Researcher: The nanobody covers a patch of helices and the long N-terminal loop of its target, a response regulator transcription factor from Actinomyces.

The target sequence is MTLAPRSVSAPWRRPGRPRPGSARRELDVIAAAAEGLTTEEIATRLYISTSTVKTHLHSAQDRVGARNRVHLAVLAERAGLLG

The starting nanobody is QVQLVETGGGLVQPGGSLRLSCTASGFTFSDNSMNWVRQAPGKGLEWLSGISAYSGRTYYADSVKGRFTISRDNAKNTLYLQMNSLQPDDTAVYFCAKGALFFDYDGGYIIAEYYWGQGTQVTVSS

A model of the two together, with the target as the first chain:
Amino acid sequence: MTLAPRSVSAPWRRPGRPRPGSARRELDVIAAAAEGLTTEEIATRLYISTSTVKTHLHSAQDRVGARNRVHLAVLAERAGLLG
Amino acid sequence: QVQLVETGGGLVQPGGSLRLSCTASGFTFSDNSMNWVRQAPGKGLEWLSGISAYSGRTYYADSVKGRFTISRDNAKNTLYLQMNSLQPDDTAVYFCAKGALFFDYDGGYIIAEYYWGQGTQVTVSS
Repeated sequence: MTLAPRSVSAPWRRPGRPRPGSARRELDVIAAAAEGLTTEEIATRLYISTSTVKTHLHSAQDRVGARNRVHLAVLAERAGLLG
Repeated sequence: QVQLVETGGGLVQPGGSLRLSCTASGFTFSDNSMNWVRQAPGKGLEWLSGISAYSGRTYYADSVKGRFTISRDNAKNTLYLQMNSLQPDDTAVYFCAKGALFFDYDGGYIIAEYYWGQGTQVTVSS
């Protein structure tokens, strides 16, 4: 009997050392996007360029495997990052 | 249905090398970021490495950076982990994982909506 693939529907979390500042900035951008802010609004709030906002969102989507910004926000919410 | 099958584990002496493989089915492999995780005896899961779906960008936990290399062959639906300079602390069951990896504020990580295989045992011992 071939076992079915295992899945974890709840987020799996491992605590660690505090991340460098670039990781924190990425999380700030994701959180703001999930609030519904536009790229321009995020840039204004975080005092960074719209180019930098787009770079953070694209990097996060690529690493996470999100298909678009909406999917990224859903995955982040399910992971408990937006609380 | 998503299936992930890890192979290539075994017994190796300290300082040795192993190459793990993970064959994937039930999803479009080339469209998905992939990860390696491990579970040492009596410990929780530890994320080791990830590779993006289309940019080929790779990511490593500090504990394995410089020693482990993740790669993928999309034509074969296969994920690889080259492990060099193995030490006894690397003894664990190694899992291939499909899922979303986030880094959180406390320096940890979260994997959400992931699938994993049955794993392959790696034992590093004299």

Modeller: All structures and outcomes here are predicted by a model, not measured. Numbering is sequential along each chain, with no antibody scheme, and each variant is compared with the baseline, the best design so far.

Researcher: In CDR2, Tyr54 rests against target Asp62. What does Tyr54Leu do?

Modeller: The predicted effect is neutral, so Tyr54 stays. Leucine's placement is uncertain, but the ring appears dispensable.

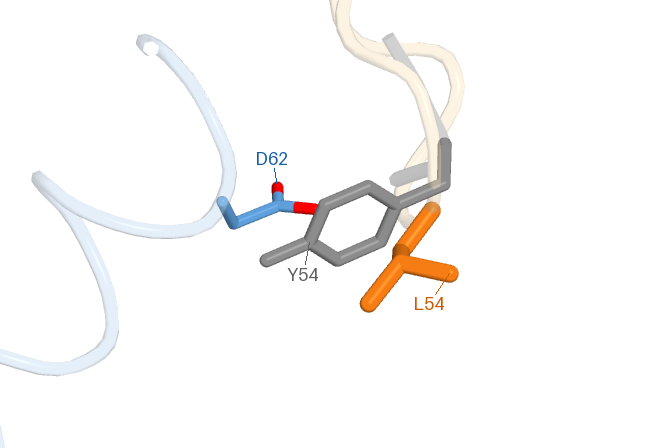
Tyr54Leu beside target Asp62, with the old side chain gray, the new one orange and target residues blue. Each close-up shows one of several predicted models, with close polar atoms joined by dashes; a bond that most other predictions lack is treated as absent in the text.

Researcher: And Ser52Asn with Ile111Leu? Ser52 in CDR2 hydrogen-bonds to target Asp62, while Ile111 in CDR3 meets target Trp12 through packing and a backbone hydrogen bond.

Modeller: Predicted binding is about unchanged, and neither is kept. Both new residues preserve those contacts, which may be why, though Asn52 adds target Arg63 and binder Tyr109 leaves Trp12.

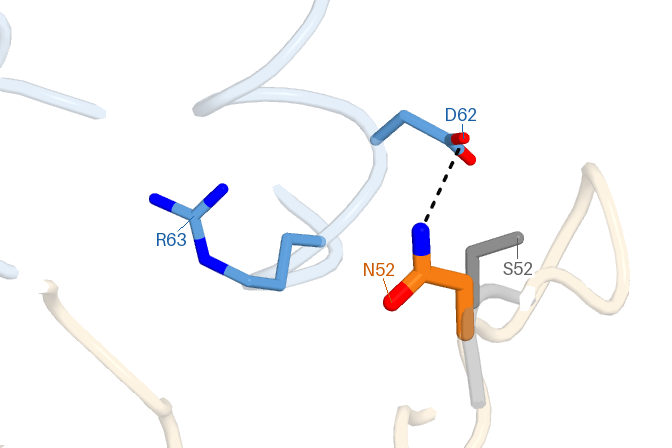
Ser52Asn with target Asp62 and Arg63.

Researcher: The backbone of CDR3's Leu101 hydrogen-bonds to target Arg63. What about Leu101Ile?

Modeller: It is expected neither to help nor to hurt, so leucine remains. The bond, which needs no particular side chain, persists.

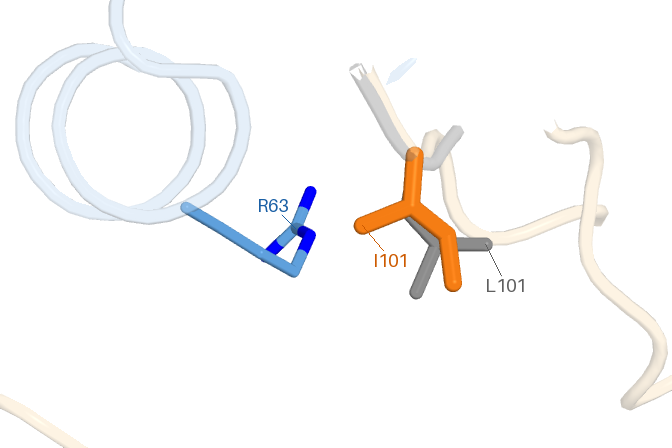
Leu101Ile beside target Arg63.

Researcher: Gly108, also in CDR3, grazes target Arg14, Gly16 and Arg17. How does Gly108Asn fare?

Modeller: It is predicted to strengthen binding and becomes the baseline. Asn108 only brushes Arg14, binder Tyr114 and Trp116 lose backbone bonds to target Val8 and Arg6, and binder Tyr115 leaves target Ser7. These contacts don't explain the gain.

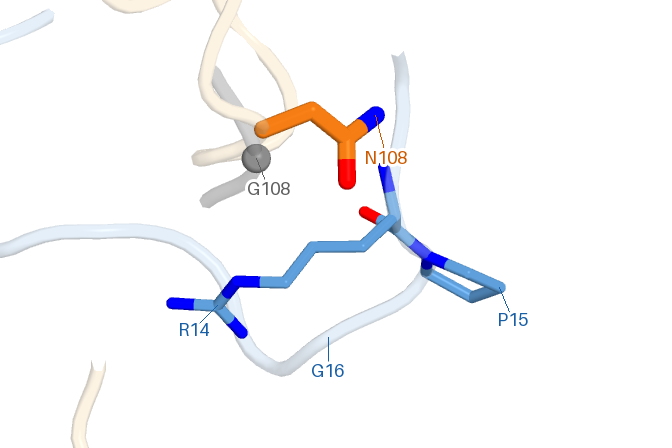
Gly108Asn near target Arg14, Pro15 and Gly16.

Researcher: What of Leu101Ile on this baseline, where leucine both bonds to and lies against target Arg63?

Modeller: Now the predicted effect is negative, and isoleucine cannot be placed reliably. Tolerance for branching near the backbone may depend on the rest of CDR3.

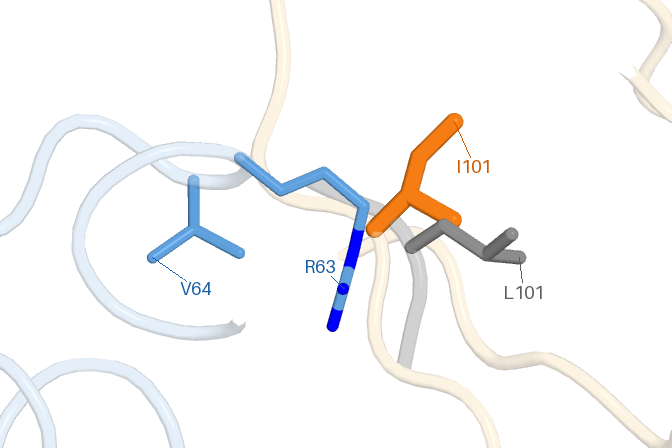
Leu101Ile with target Arg63 and Val64.

Researcher: Ser52Thr adds a methyl beside the hydroxyl at the contact with target Asp62. What follows?

Modeller: It is expected to hurt, with no dependable geometry. Since asparagine was tolerated in an earlier pair, the trouble may be threonine's beta branch more than size.

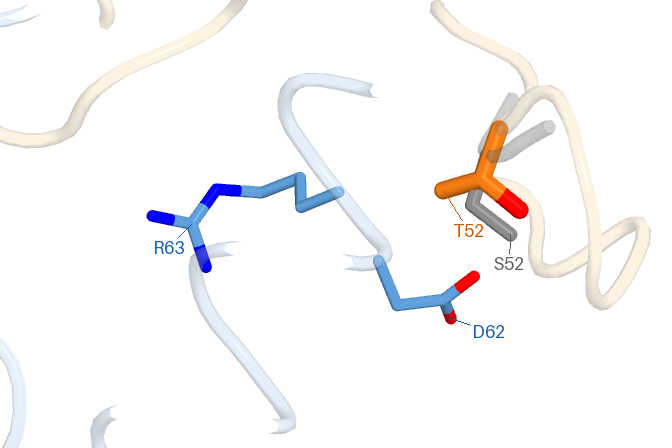
Ser52Thr beside target Asp62 and Arg63.

Researcher: Phe103 in CDR3 leans on target Arg19 and Arg63. Does Phe103Tyr matter?

Modeller: Little change in binding is predicted, so phenylalanine stays. Tyrosine trades Arg19 for target Ala23 but holds Arg63, suggesting either ring serves.

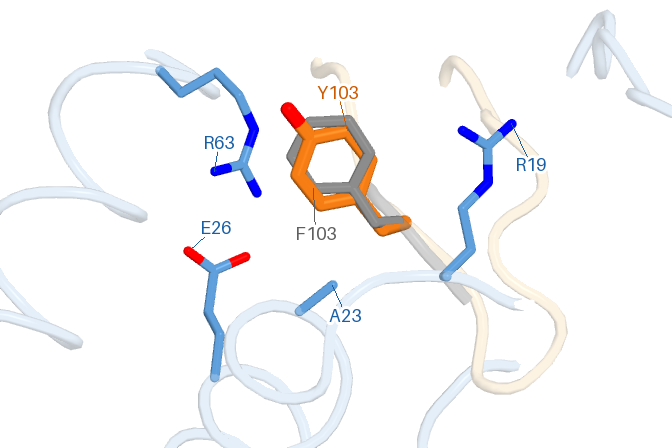
Phe103Tyr among target Arg19, Ala23, Glu26 and Arg63.

Researcher: Consider Ser52Arg with Phe102Asn. Ser52 bonds to target Asp62, and CDR3's Phe102 sits among target Val64, Leu72, Leu75, Ala76, Ala79 and Leu81.

Modeller: The pair is predicted to weaken binding greatly. Neither residue has a clear position. A polar amide probably suits that hydrophobic pocket poorly, but the long arginine could also contribute.

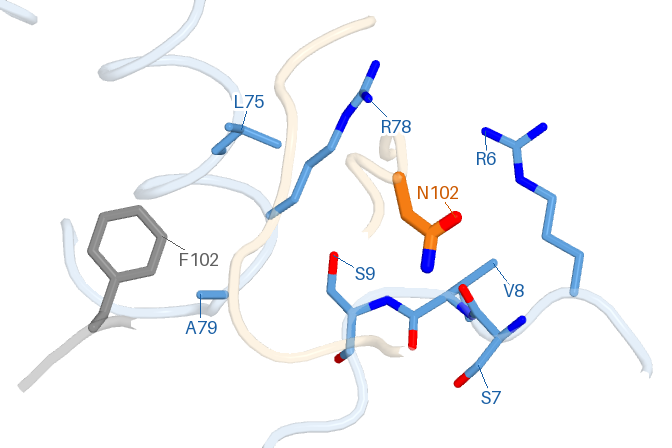
Phe102Asn, laid onto the earlier design's pose, near target Val8, Leu75, Arg78 and Ala79.

Researcher: Binder Ser52 and Ser55 both hydrogen-bond to target Asp62. What about Ser52Asp plus Ser55Met?

Modeller: The predicted effect is strongly negative, and the new contacts are unresolved. Aspartate may repel Asp62, and methionine has no hydroxyl to offer it, but their shares can't be separated.

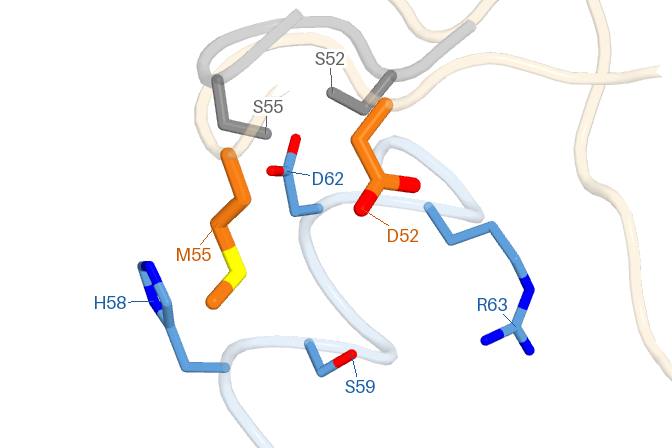
Ser52Asp and Ser55Met near target His58, Ser59, Asp62 and Arg63.

Researcher: In the baseline, CDR3's Asp104 just skims target Leu27 and Leu81. And Asp104Met?

Modeller: That is expected to hurt. Methionine settles against Leu81 and binder Phe102 gains target Ile30, so the contacts don't account for the loss.

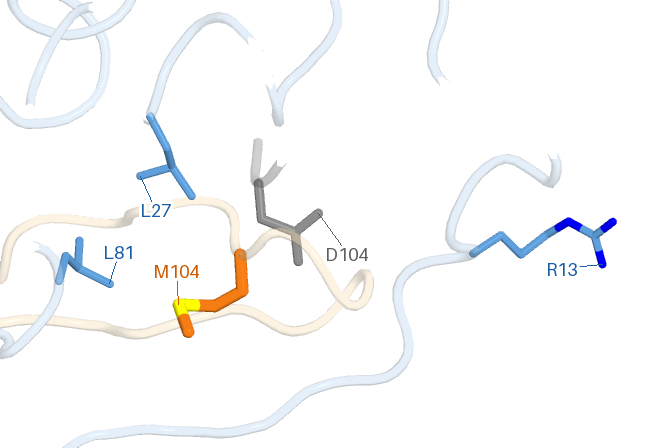
Asp104Met with target Arg13, Leu27 and Leu81.

Researcher: What does Phe102Tyr do to the ring lodged between target Val64, Leu75 and their neighbours?

Modeller: It is predicted to weaken binding sharply. Tyrosine's position is uncertain, but the nonpolar pocket likely lacks room or a partner for its hydroxyl.

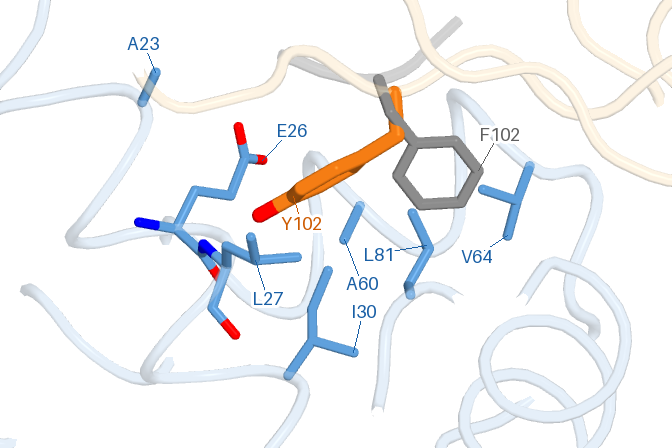
Phe102Tyr near target Leu27, Ile30, Val64 and Leu81.

Researcher: Binder Asn108 lightly touches target Arg14. How about Asn108Thr?

Modeller: The predicted effect is negative. Threonine grazes target Arg13 and Arg14, and binder Tyr109, Ile111 and Tyr114 gain backbone bonds to the target loop, which leaves the decline unexplained.

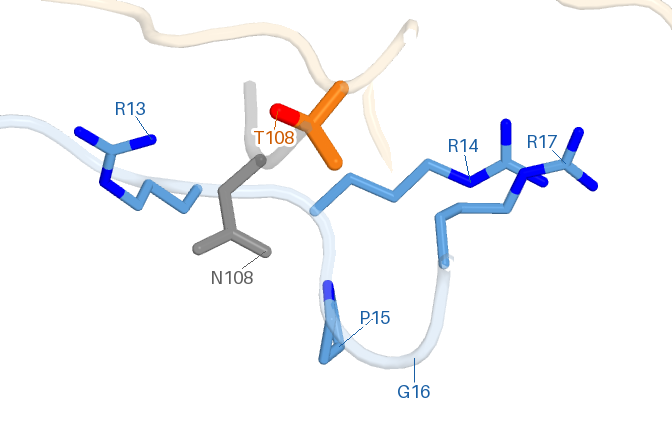
Asn108Thr beside the target stretch from Arg13 to Arg17.

Researcher: Take Tyr109Asp with Ile110Phe, in CDR3. Tyr109 lies against target Arg14 and hydrogen-bonds to Arg19, while Ile110 contacts target Pro11 and Leu81.

Modeller: Together they are expected to hurt. Neither is placed with confidence. Phenylalanine might crowd its site or aspartate might disturb the loop.

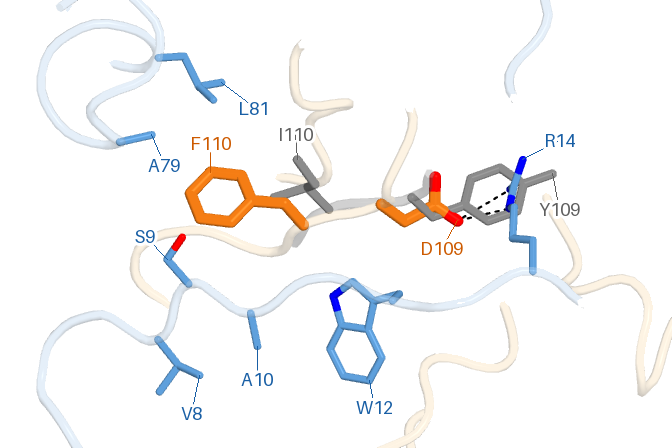
Tyr109Asp and Ile110Phe near target Trp12, Arg14, Ala79 and Leu81.

Researcher: And Ser52Gln with Tyr59Gln, where CDR2 meets target Asp62 and Arg63 respectively?

Modeller: This variant is predicted to weaken binding a great deal, with no trustworthy arrangement. Losing the short hydroxyl, the ring against arginine, or both could be responsible.

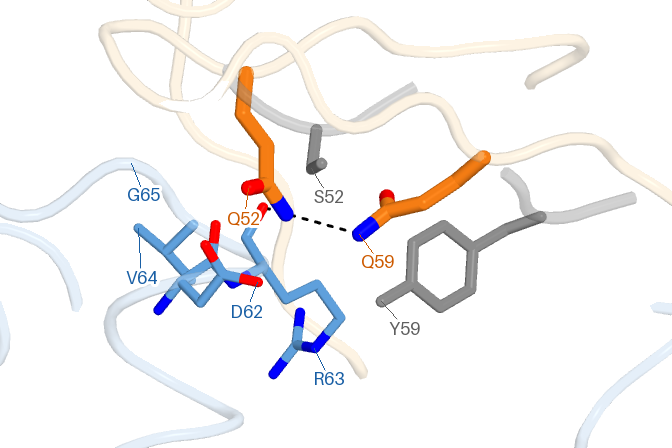
Ser52Gln and Tyr59Gln by target Asp62, Arg63, Val64 and Gly65.

Researcher: Tyr109Pro replaces the side chain that meets target Arg14 and Arg19. What happens?

Modeller: It is expected to help greatly, and joins Asn108 in the baseline. Proline makes only glancing contact with target Trp12 and Arg14. Its constrained backbone may instead favor a useful CDR3 shape.

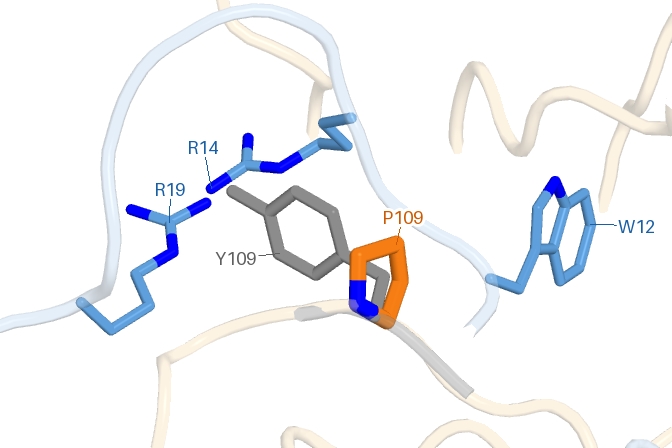
Tyr109Pro with target Trp12, Arg14 and Arg19.

Researcher: What about Ile111Leu with Tyr114Ala? Ile111 rests on target Trp12, and CDR3's Tyr114 now has packing and a backbone bond with target Arg6.

Modeller: The predicted effect is positive, and both carry forward. Leu111 keeps Trp12 and Ala114 pairs backbones with target Val8, though binder Phe102 loses target Ala79 and binder Ile110 loses target Leu81. The target loop may sit more comfortably, but neither substitution can be credited alone.

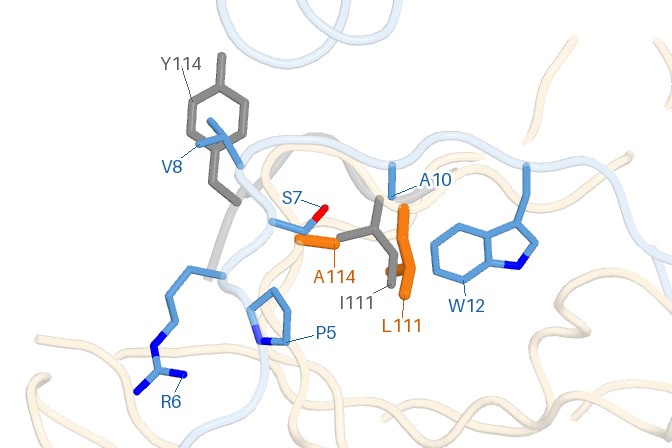
Ile111Leu and Tyr114Ala along target Arg6, Val8 and Trp12.

Researcher: Asp106 in CDR3 scarcely reaches target Arg17. What does Asp106Gln do?

Modeller: Its predicted effect is neutral, so Asp106 stays. Glutamine finds no lasting target contact, suggesting a peripheral position. The binder shifts: its Tyr105 gains packing with target Asp28 but loses a backbone bond to Arg24, while its Val37 and Ile110 leave target Trp12 and Pro11.

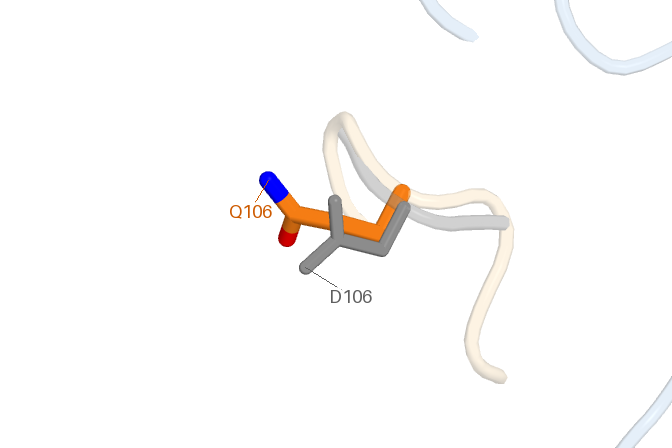
Asp106Gln, with the old binder laid onto the new pose and no target residue close enough to draw.

Researcher: And Phe103Gln with Pro109Tyr? Those residues lie against target Arg63 and Arg14 respectively.

Modeller: They are expected to hurt badly. The binder moves, Gln103 only skims the helices, and Tyr109 lands on Arg63. Framework Val37 and Leu45 lose target Trp12, and framework Glu46 loses Arg14. Given proline's earlier effect alone, its removal probably contributes, though losing the phenylalanine may too.

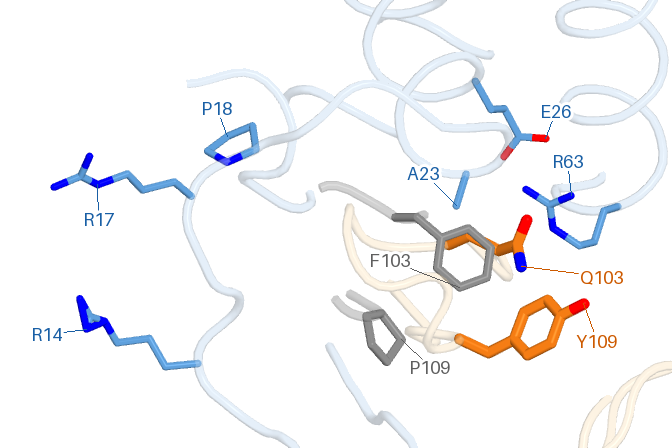
Phe103Gln and Pro109Tyr near target Arg14, Ala23, Glu26 and Arg63.

Researcher: Which design ranks best overall?

Modeller: The one combining Gly108Asn, Tyr109Pro, Ile111Leu and Tyr114Ala. It is predicted to bind far better than the start, with a confidently modelled interface.

Its sequence is QVQLVETGGGLVQPGGSLRLSCTASGFTFSDNSMNWVRQAPGKGLEWLSGISAYSGRTYYADSVKGRFTISRDNAKNTLYLQMNSLQPDDTAVYFCAKGALFFDYDGNPILAEAYWGQGTQVTVSS

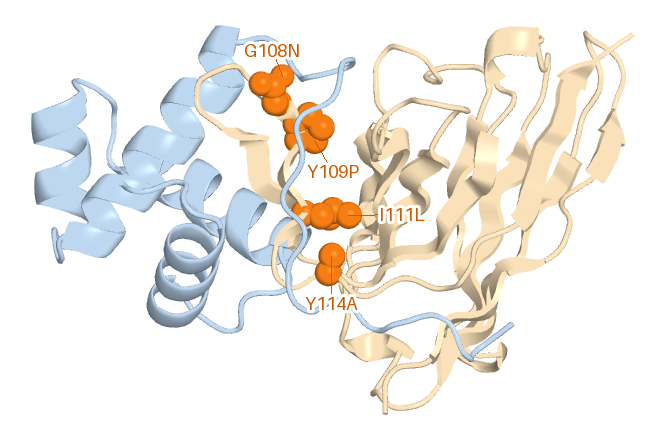
The final complex, target pale blue and binder pale orange, with side chains that differ from the start as orange spheres.

Researcher: So what does this target want from a binder?

Modeller: On the helices, the predictions favor phenylalanine at binder position 102, in the hydrophobic pocket around target Val64, Leu72 and Leu75. They favor small hydrogen-bond donors at 52 and 55 for target Asp62, and leucine at 101 with rings at 59 and 103 around target Arg63. Binder Asp104 and Glu113 form salt bridges with target Arg13 and Arg78, though Glu113 is never varied.

Along the target loop, they favor asparagine at binder position 108, proline at 109, and Leu111 paired with Ala114, with Leu111 and hydrophobic framework residues surrounding target Trp12. They disfavor polar groups at 102, even one hydroxyl, beta-branched residues at 52 and 108, isoleucine at 101 once Asn108 is present, and methionine at 104.